# Designing a minibinder against holo-[acyl-carrier-protein] synthase

Target sequence: MAIIGLGTDIVEIARIEGVVERSGERLAKRILSELEWEQYQQHEKPVRFLAKRFAVKEAAAKALGTGIRNGLAFNQFEVVNDALGKPILRLYGAAAALAQQLGATSLHVTLADERRYACATVILER

Starting binder: ESKIKKLIKKIVKDGGKDKELLKKFVKFLKKKNISVESKAEAAVLVSEIMLEIAREDKDFFKFFR

The two are predicted to dock like this:
Amino acid sequence: MAIIGLGTDIVEIARIEGVVERSGERLAKRILSELEWEQYQQHEKPVRFLAKRFAVKEAAAKALGTGIRNGLAFNQFEVVNDALGKPILRLYGAAAALAQQLGATSLHVTLADERRYACATVILER
Amino acid sequence: ESKIKKLIKKIVKDGGKDKELLKKFVKFLKKKNISVESKAEAAVLVSEIMLEIAREDKDFFKFFR
Repeated sequence: MAIIGLGTDIVEIARIEGVVERSGERLAKRILSELEWEQYQQHEKPVRFLAKRFAVKEAAAKALGTGIRNGLAFNQFEVVNDALGKPILRLYGAAAALAQQLGATSLHVTLADERRYACATVILER
Repeated sequence: ESKIKKLIKKIVKDGGKDKELLKKFVKFLKKKNISVESKAEAAVLVSEIMLEIAREDKDFFKFFR
């Protein structure tokens, strides 16, 4: 077993709702890839969708050892679902380069939410 | 409070930067899950513990930013 990174993050959904109320679409456009932006616009619960994406991308950046800074940006991460609905994380740009530099071969992603919180954990494997 | 919960609290406060905490996390998984295919299960375990911490102590996850 060659775990080389662990990141986890939790966000209160009401915090995300408050930011959206104050700033409109600005937060979503900063966090979401173009594909995710289109999903967000059609989503029945857009604030929860955004909170989950925020938590996953924060967790992923922590698993890479840096957090969202030093050239890492939210739009370098994209969550897609496989045929069974499992979340899969795609990396682009500096995030992809860093994962490759670390020798990562797999990422394991979970998303969990309840009434108040969205939580994500990412494990980076070599 | 269990040993894994204490370890997760330390990892969260450190922001995931301390590789010695990661090594301790890996040791814990090996003791519990030596036969499991199981990085997805490890991620689920961490998320469940994070939610438990949030329910028990709402102030623990005050935003650090």

All structures and binding outcomes here are computed predictions, not measurements.

## A43->M + V46->L

In the binder's third helix, A43 rests against target T110, T121 and I123, and V46 against target T8 and T121. In which direction does enlarging both push binding?

Result: Sharply downward, the prediction says. No reliable pose emerges, so the starting design remains the reference. The target's strands may leave too little room for one or both larger side chains.

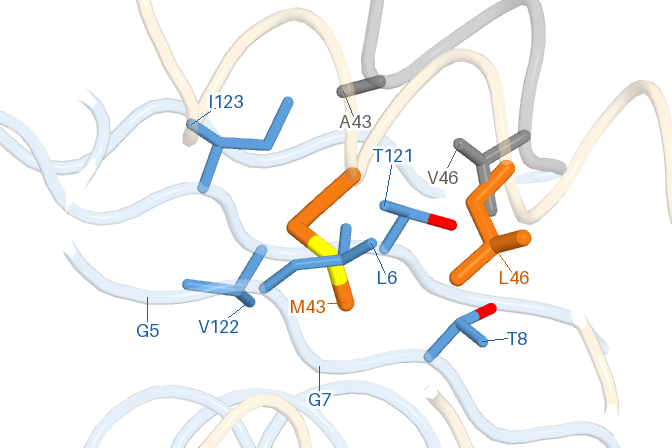
A43->M + V46->L overlaid on the reference pose near target T8, T121 and I123, with old side chains gray, new ones orange and target residues blue. Here and below, any dashes link polar atoms that lie close in one sampled model; some don't hold up in repeat predictions, and the text doesn't count them.

## A54->G + F61->W

A54, in the third helix, touches target Y117, and the loop residue F61 meets target I10. Would these mutations hurt how the binder sticks?

Result: Yes, they are predicted to hurt badly. The binder's placement becomes uncertain. Glycine can loosen a helix and tryptophan needs extra space, so either could be responsible.

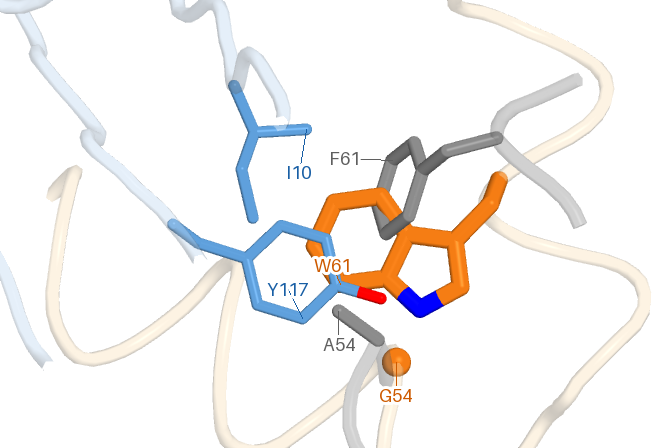
A54->G + F61->W overlaid on the reference pose beside target I10 and Y117.

## I11->V + V26->L

I11 in the first helix contacts target L6, while V26 in the second contacts target I3. Does this variant become less sticky?

Result: Yes, far less sticky in the model. No dependable pose is found. Both swaps stay hydrophobic, which suggests that shape matters in at least one position.

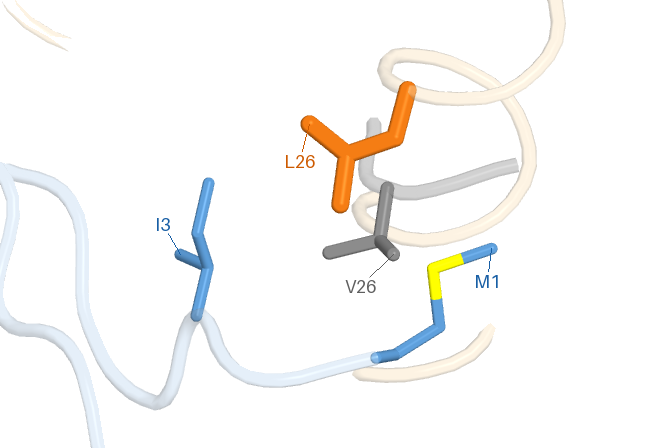
V26->L near target M1 and I3.

## L22->I + A43->I

L22, in the second helix, lies against target I4 and G5, and A43 faces target T110, T121 and I123. Does placing isoleucine at both damage the interface?

Result: Yes, predicted binding suffers. The docking is unresolved. Isoleucine branches close to the backbone and may fit poorly at either site.

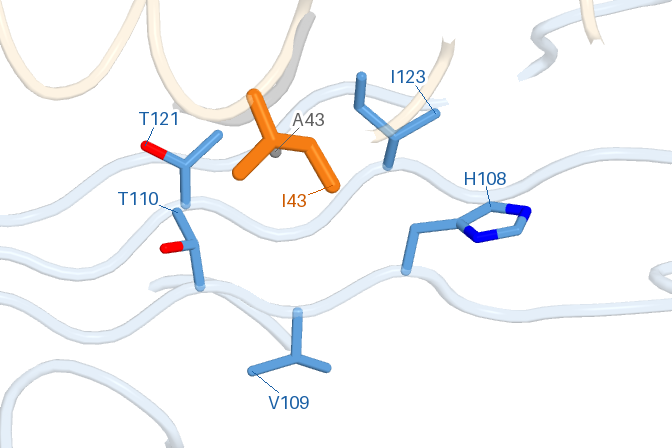
A43->I among target H108, T110, T121 and I123.

## G15->W + F25->L

The binder's loop residue G15 only grazes target K62, while F25 in the second helix leans on target L6. Does this pair help or harm binding?

Result: It harms predicted binding greatly. The model finds no convincing placement. Tryptophan might restrict the loop, or leucine might cover L6 less well than the aromatic ring does.

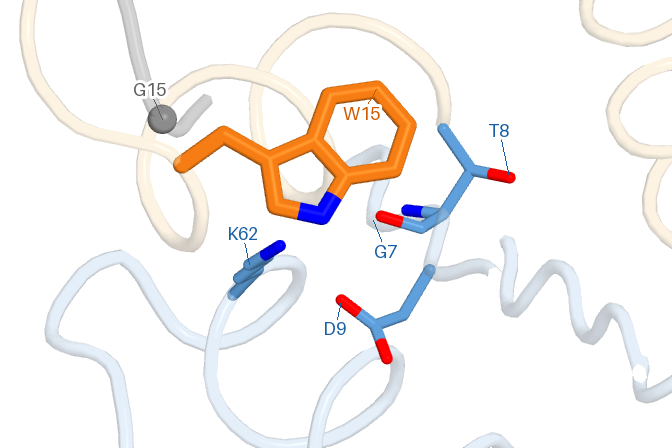
G15->W overlaid on the reference pose near target T8, D9 and K62.

## K5->E

K5, in the first helix, has no lasting contact with the target. Would the binder bind better or worse with this charge reversed?

Result: Much worse, according to the prediction. The pose becomes unreliable, and the contacts do not explain why.

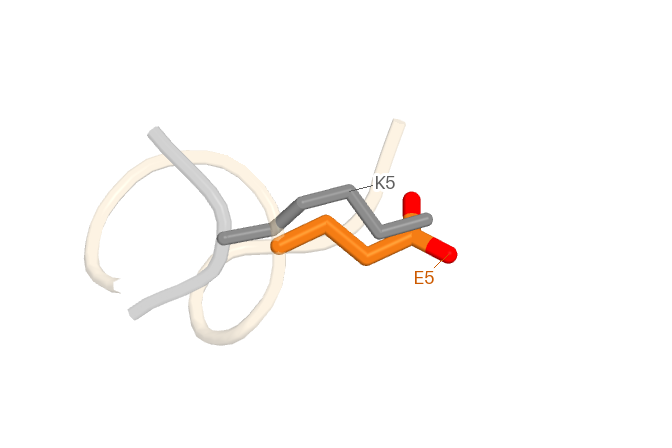
K5->E, with no target residue close enough to be drawn.

## S38->M + A42->W

S38, in the loop before the third helix, makes no consistent target contact, and A42 in that helix just brushes target I123. In which direction does added bulk push binding?

Result: Steeply downward in the model. No trustworthy complex forms. A light contact need not mean spare room, and tryptophan may be too large here, though methionine could also contribute.

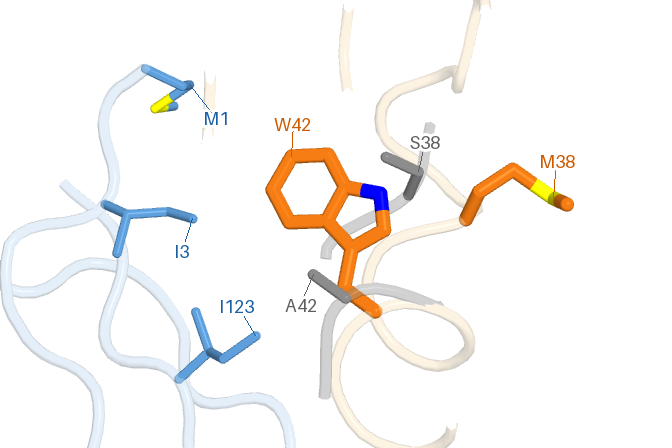
S38->M + A42->W near target M1, I3 and I123.

## S38->V + A42->V

The same binder positions, S38 without a stable contact and A42 at the edge of target I123, now take valine. Would that hurt binding?

Result: Yes, a large loss is predicted. The placement is again uncertain. Since smaller hydrophobic residues also fare badly, the cause might be losing serine, which can cap a helix, or outgrowing alanine.

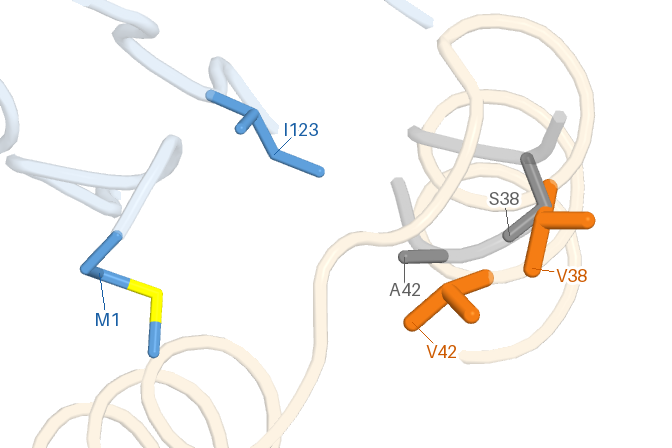
S38->V + A42->V near target M1 and I123.

## M50->F + F61->Y

M50, in the third helix, spreads across target T8, D9, I10 and C119, and F61 also touches target I10. Does this variant become less sticky?

Result: Yes, it is expected to be much less sticky. No clear pose results. A rigid ring may not follow the surface as flexible methionine does, but tyrosine's added hydroxyl is also a suspect.

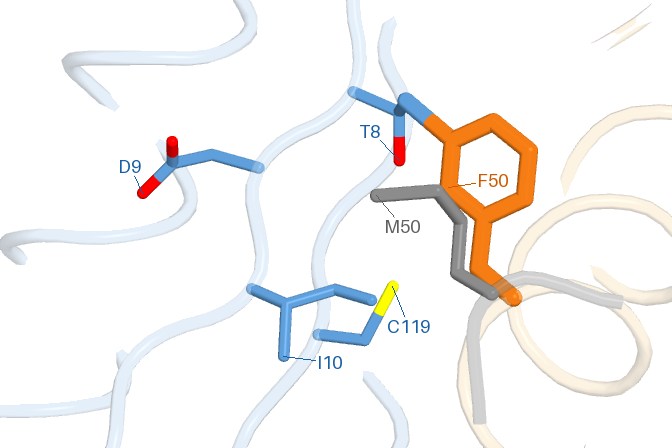
M50->F facing target T8, D9, I10 and C119.

## A43->L

Here only A43 changes, where its methyl group meets target T110, T121 and I123. Does leucine damage the interface?

Result: Yes, modelled binding suffers. The binder has no dependable placement. This isolates position 43 and agrees with the methionine and isoleucine variants: the helix probably sits too close to the target for a large side chain.

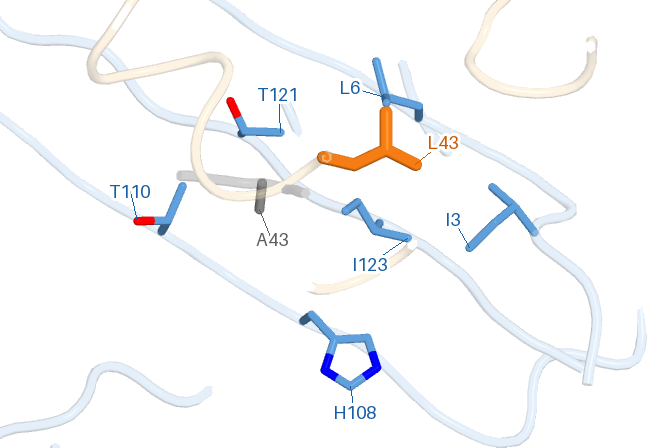
A43->L near target T110, T121 and I123.

## M50->N + R55->N

M50 covers target T8, D9, I10 and C119, while R55, further along the helix, forms a salt bridge with target E114. Do two asparagines help or harm?

Result: They harm predicted binding. The pose is unsettled. Asparagine offers neither methionine's hydrophobic reach nor arginine's charge, and either loss could matter.

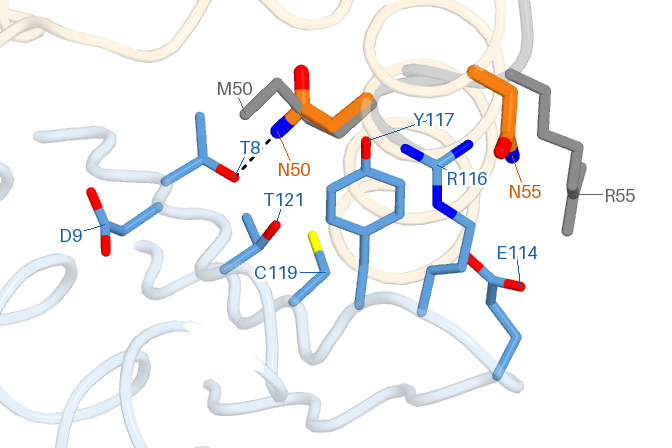
M50->N + R55->N near target T8, D9, E114 and C119.

## F25->V + L51->I

F25 contacts target L6, and L51 in the third helix lies against target E114 and C119. Would the binder bind better or worse after these mutations?

Result: Far worse, by prediction. No credible pose appears. Both variants that shrink F25 lose ground, hinting that its ring is useful, although each carries a second mutation.

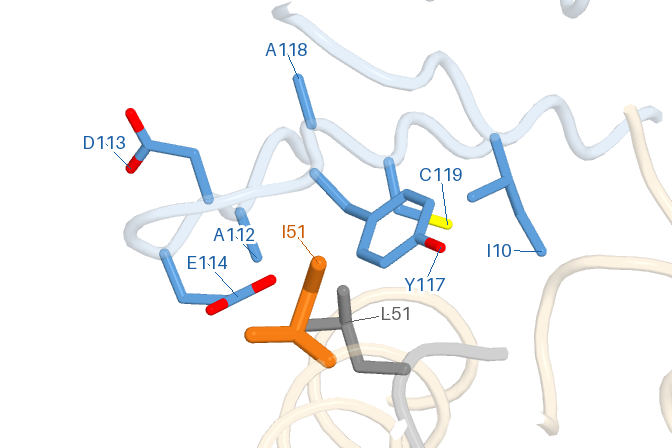
L51->I near target A112, E114 and C119.

## A40->S + R65->Q

A40, early in the third helix, skims target H108 and T110. The binder's last residue, R65, sits near the positively charged target R15 and K62. In which direction does this pair push binding?

Result: Upward, in the prediction, and this variant becomes the reference. S40 lightly touches target K86, H108 and T110, while Q65 has no persistent contact. Relief of charge repulsion is a plausible reason, but serine's share cannot be separated out.

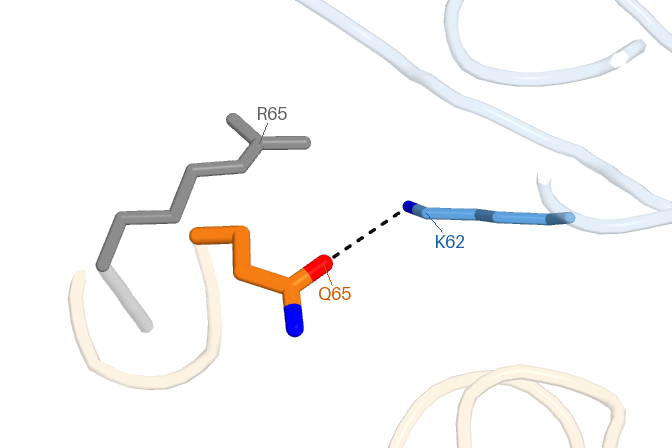
R65->Q near target K62, with the old binder overlaid on the new pose.

## A42->S + M50->A

In the new reference, A42 still brushes target I123 and M50 spans target T8, D9, I10 and C119. Would these mutations hurt binding?

Result: Yes, severely in the model. The docking becomes doubtful. Alanine probably leaves methionine's patch uncovered, though every substitution tried at either position has come with another mutation.

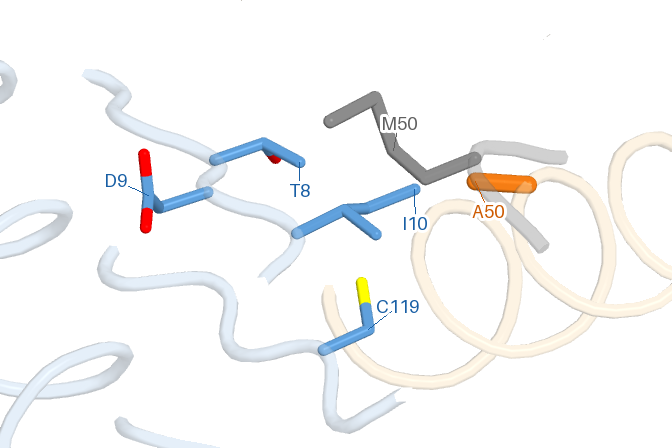
M50->A opposite target T8, D9, I10 and C119.

## S47->N

S47, midway along the third helix, hydrogen-bonds to target T110 and T121. With asparagine, does the binder become less sticky?

Result: No, it is predicted to become stickier, and N47 joins the reference. It nestles against target T110, C119 and A120, keeps a hydrogen bond to T121, and adds bonds to the backbone of C119 and T121. The longer amide, both donor and acceptor, likely reaches backbone groups that serine cannot.

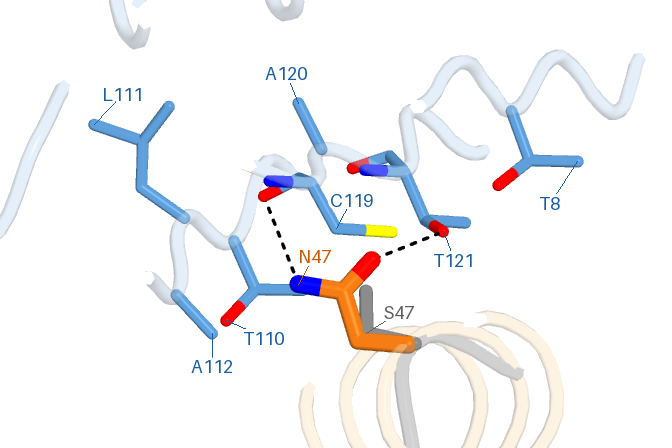
S47->N among target T110, C119, A120 and T121.

## K3->L + K39->A

K3, in the first helix, has no regular target contact. K39, in the third, lies against target I3, H108 and E125, forming a salt bridge with E125. Does replacing both lysines damage the interface?

Result: No, predicted binding benefits, and both mutations enter the reference. The binder's L3 makes no steady contact, and A39 retains only target H108. Elsewhere, binder L22 gains target L6 and binder L29 gains target M1. Removing a long side chain may let the second helix settle closer, but neither mutation is tested alone.

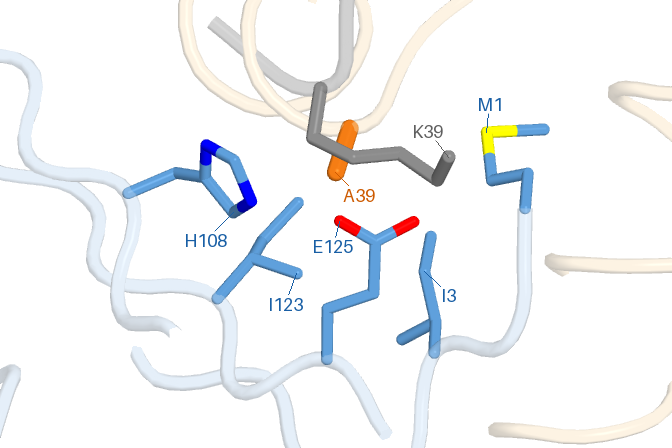
K39->A near target I3, H108 and E125.

## V46->I

V46 sits against target T8 and T121. Does one extra carbon help or harm binding?

Result: It harms predicted binding heavily, so V46 stays. I46 touches target L6 and T121 but no longer T8. Binder I11 loses target L6, L22 loses target I4, and L29 loses target M1. The added bulk may wedge the first two helices away, and crowding would also fit the earlier leucine variant.

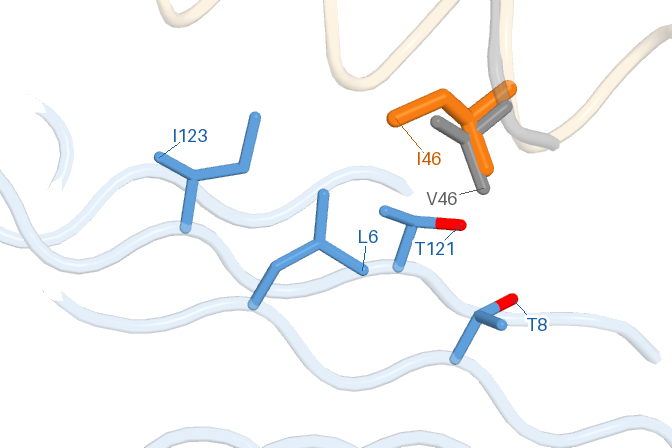
V46->I among target L6, T8, T121 and I123.

## The best design

The best design carries K3->L + K39->A + A40->S + S47->N + R65->Q. It has a confidently modelled interface and is predicted to bind far better than the starting binder.

Final sequence: ESLIKKLIKKIVKDGGKDKELLKKFVKFLKKKNISVESASEAAVLVNEIMLEIAREDKDFFKFFQ

In this model, binder S40 hydrogen-bonds to target H108, Q65 to the backbone of target I10, and N47 additionally to the backbone of target A120.

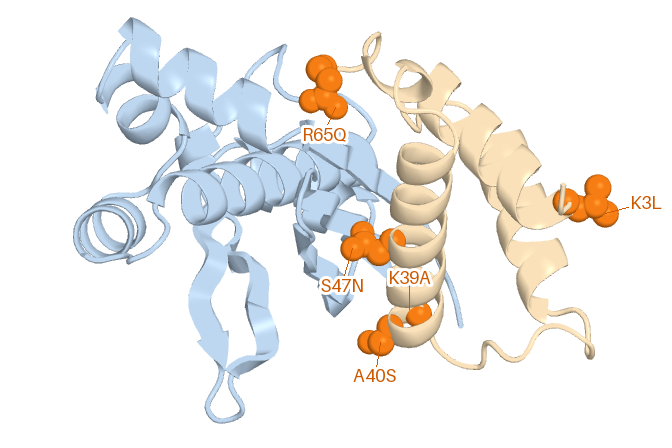
The final complex, with the target pale blue, the binder pale orange and side chains that differ from the start as orange spheres.

## What this target wants from a binder

The predictions favor a helix fitted closely against the target's strands. Single mutations give the clearest guidance: small alanine at binder position 43, valine at 46, and asparagine at 47 to bond with the target backbone from C119 to T121.

Around this core, the favored design keeps flexible M50 over target T8 to I10, L51 on target C119, A54 on target Y117, and R55 paired with target E114. Hydrophobic I11, L22, F25, V26 and L29 cover the target's N-terminal stretch, and F61 meets target I10. Small residues at 39 and 40 and a neutral one at 65 also appear suitable. Support for these choices comes from contacts and paired mutations, so it is less certain.

The predictions argue against extra bulk at 43 or 46, glutamate at 5 and, more tentatively, positive charge near target R15 and K62. They also suggest that a conservative hydrophobic swap can be costly, while a salt bridge, like that of binder K39, can be expendable.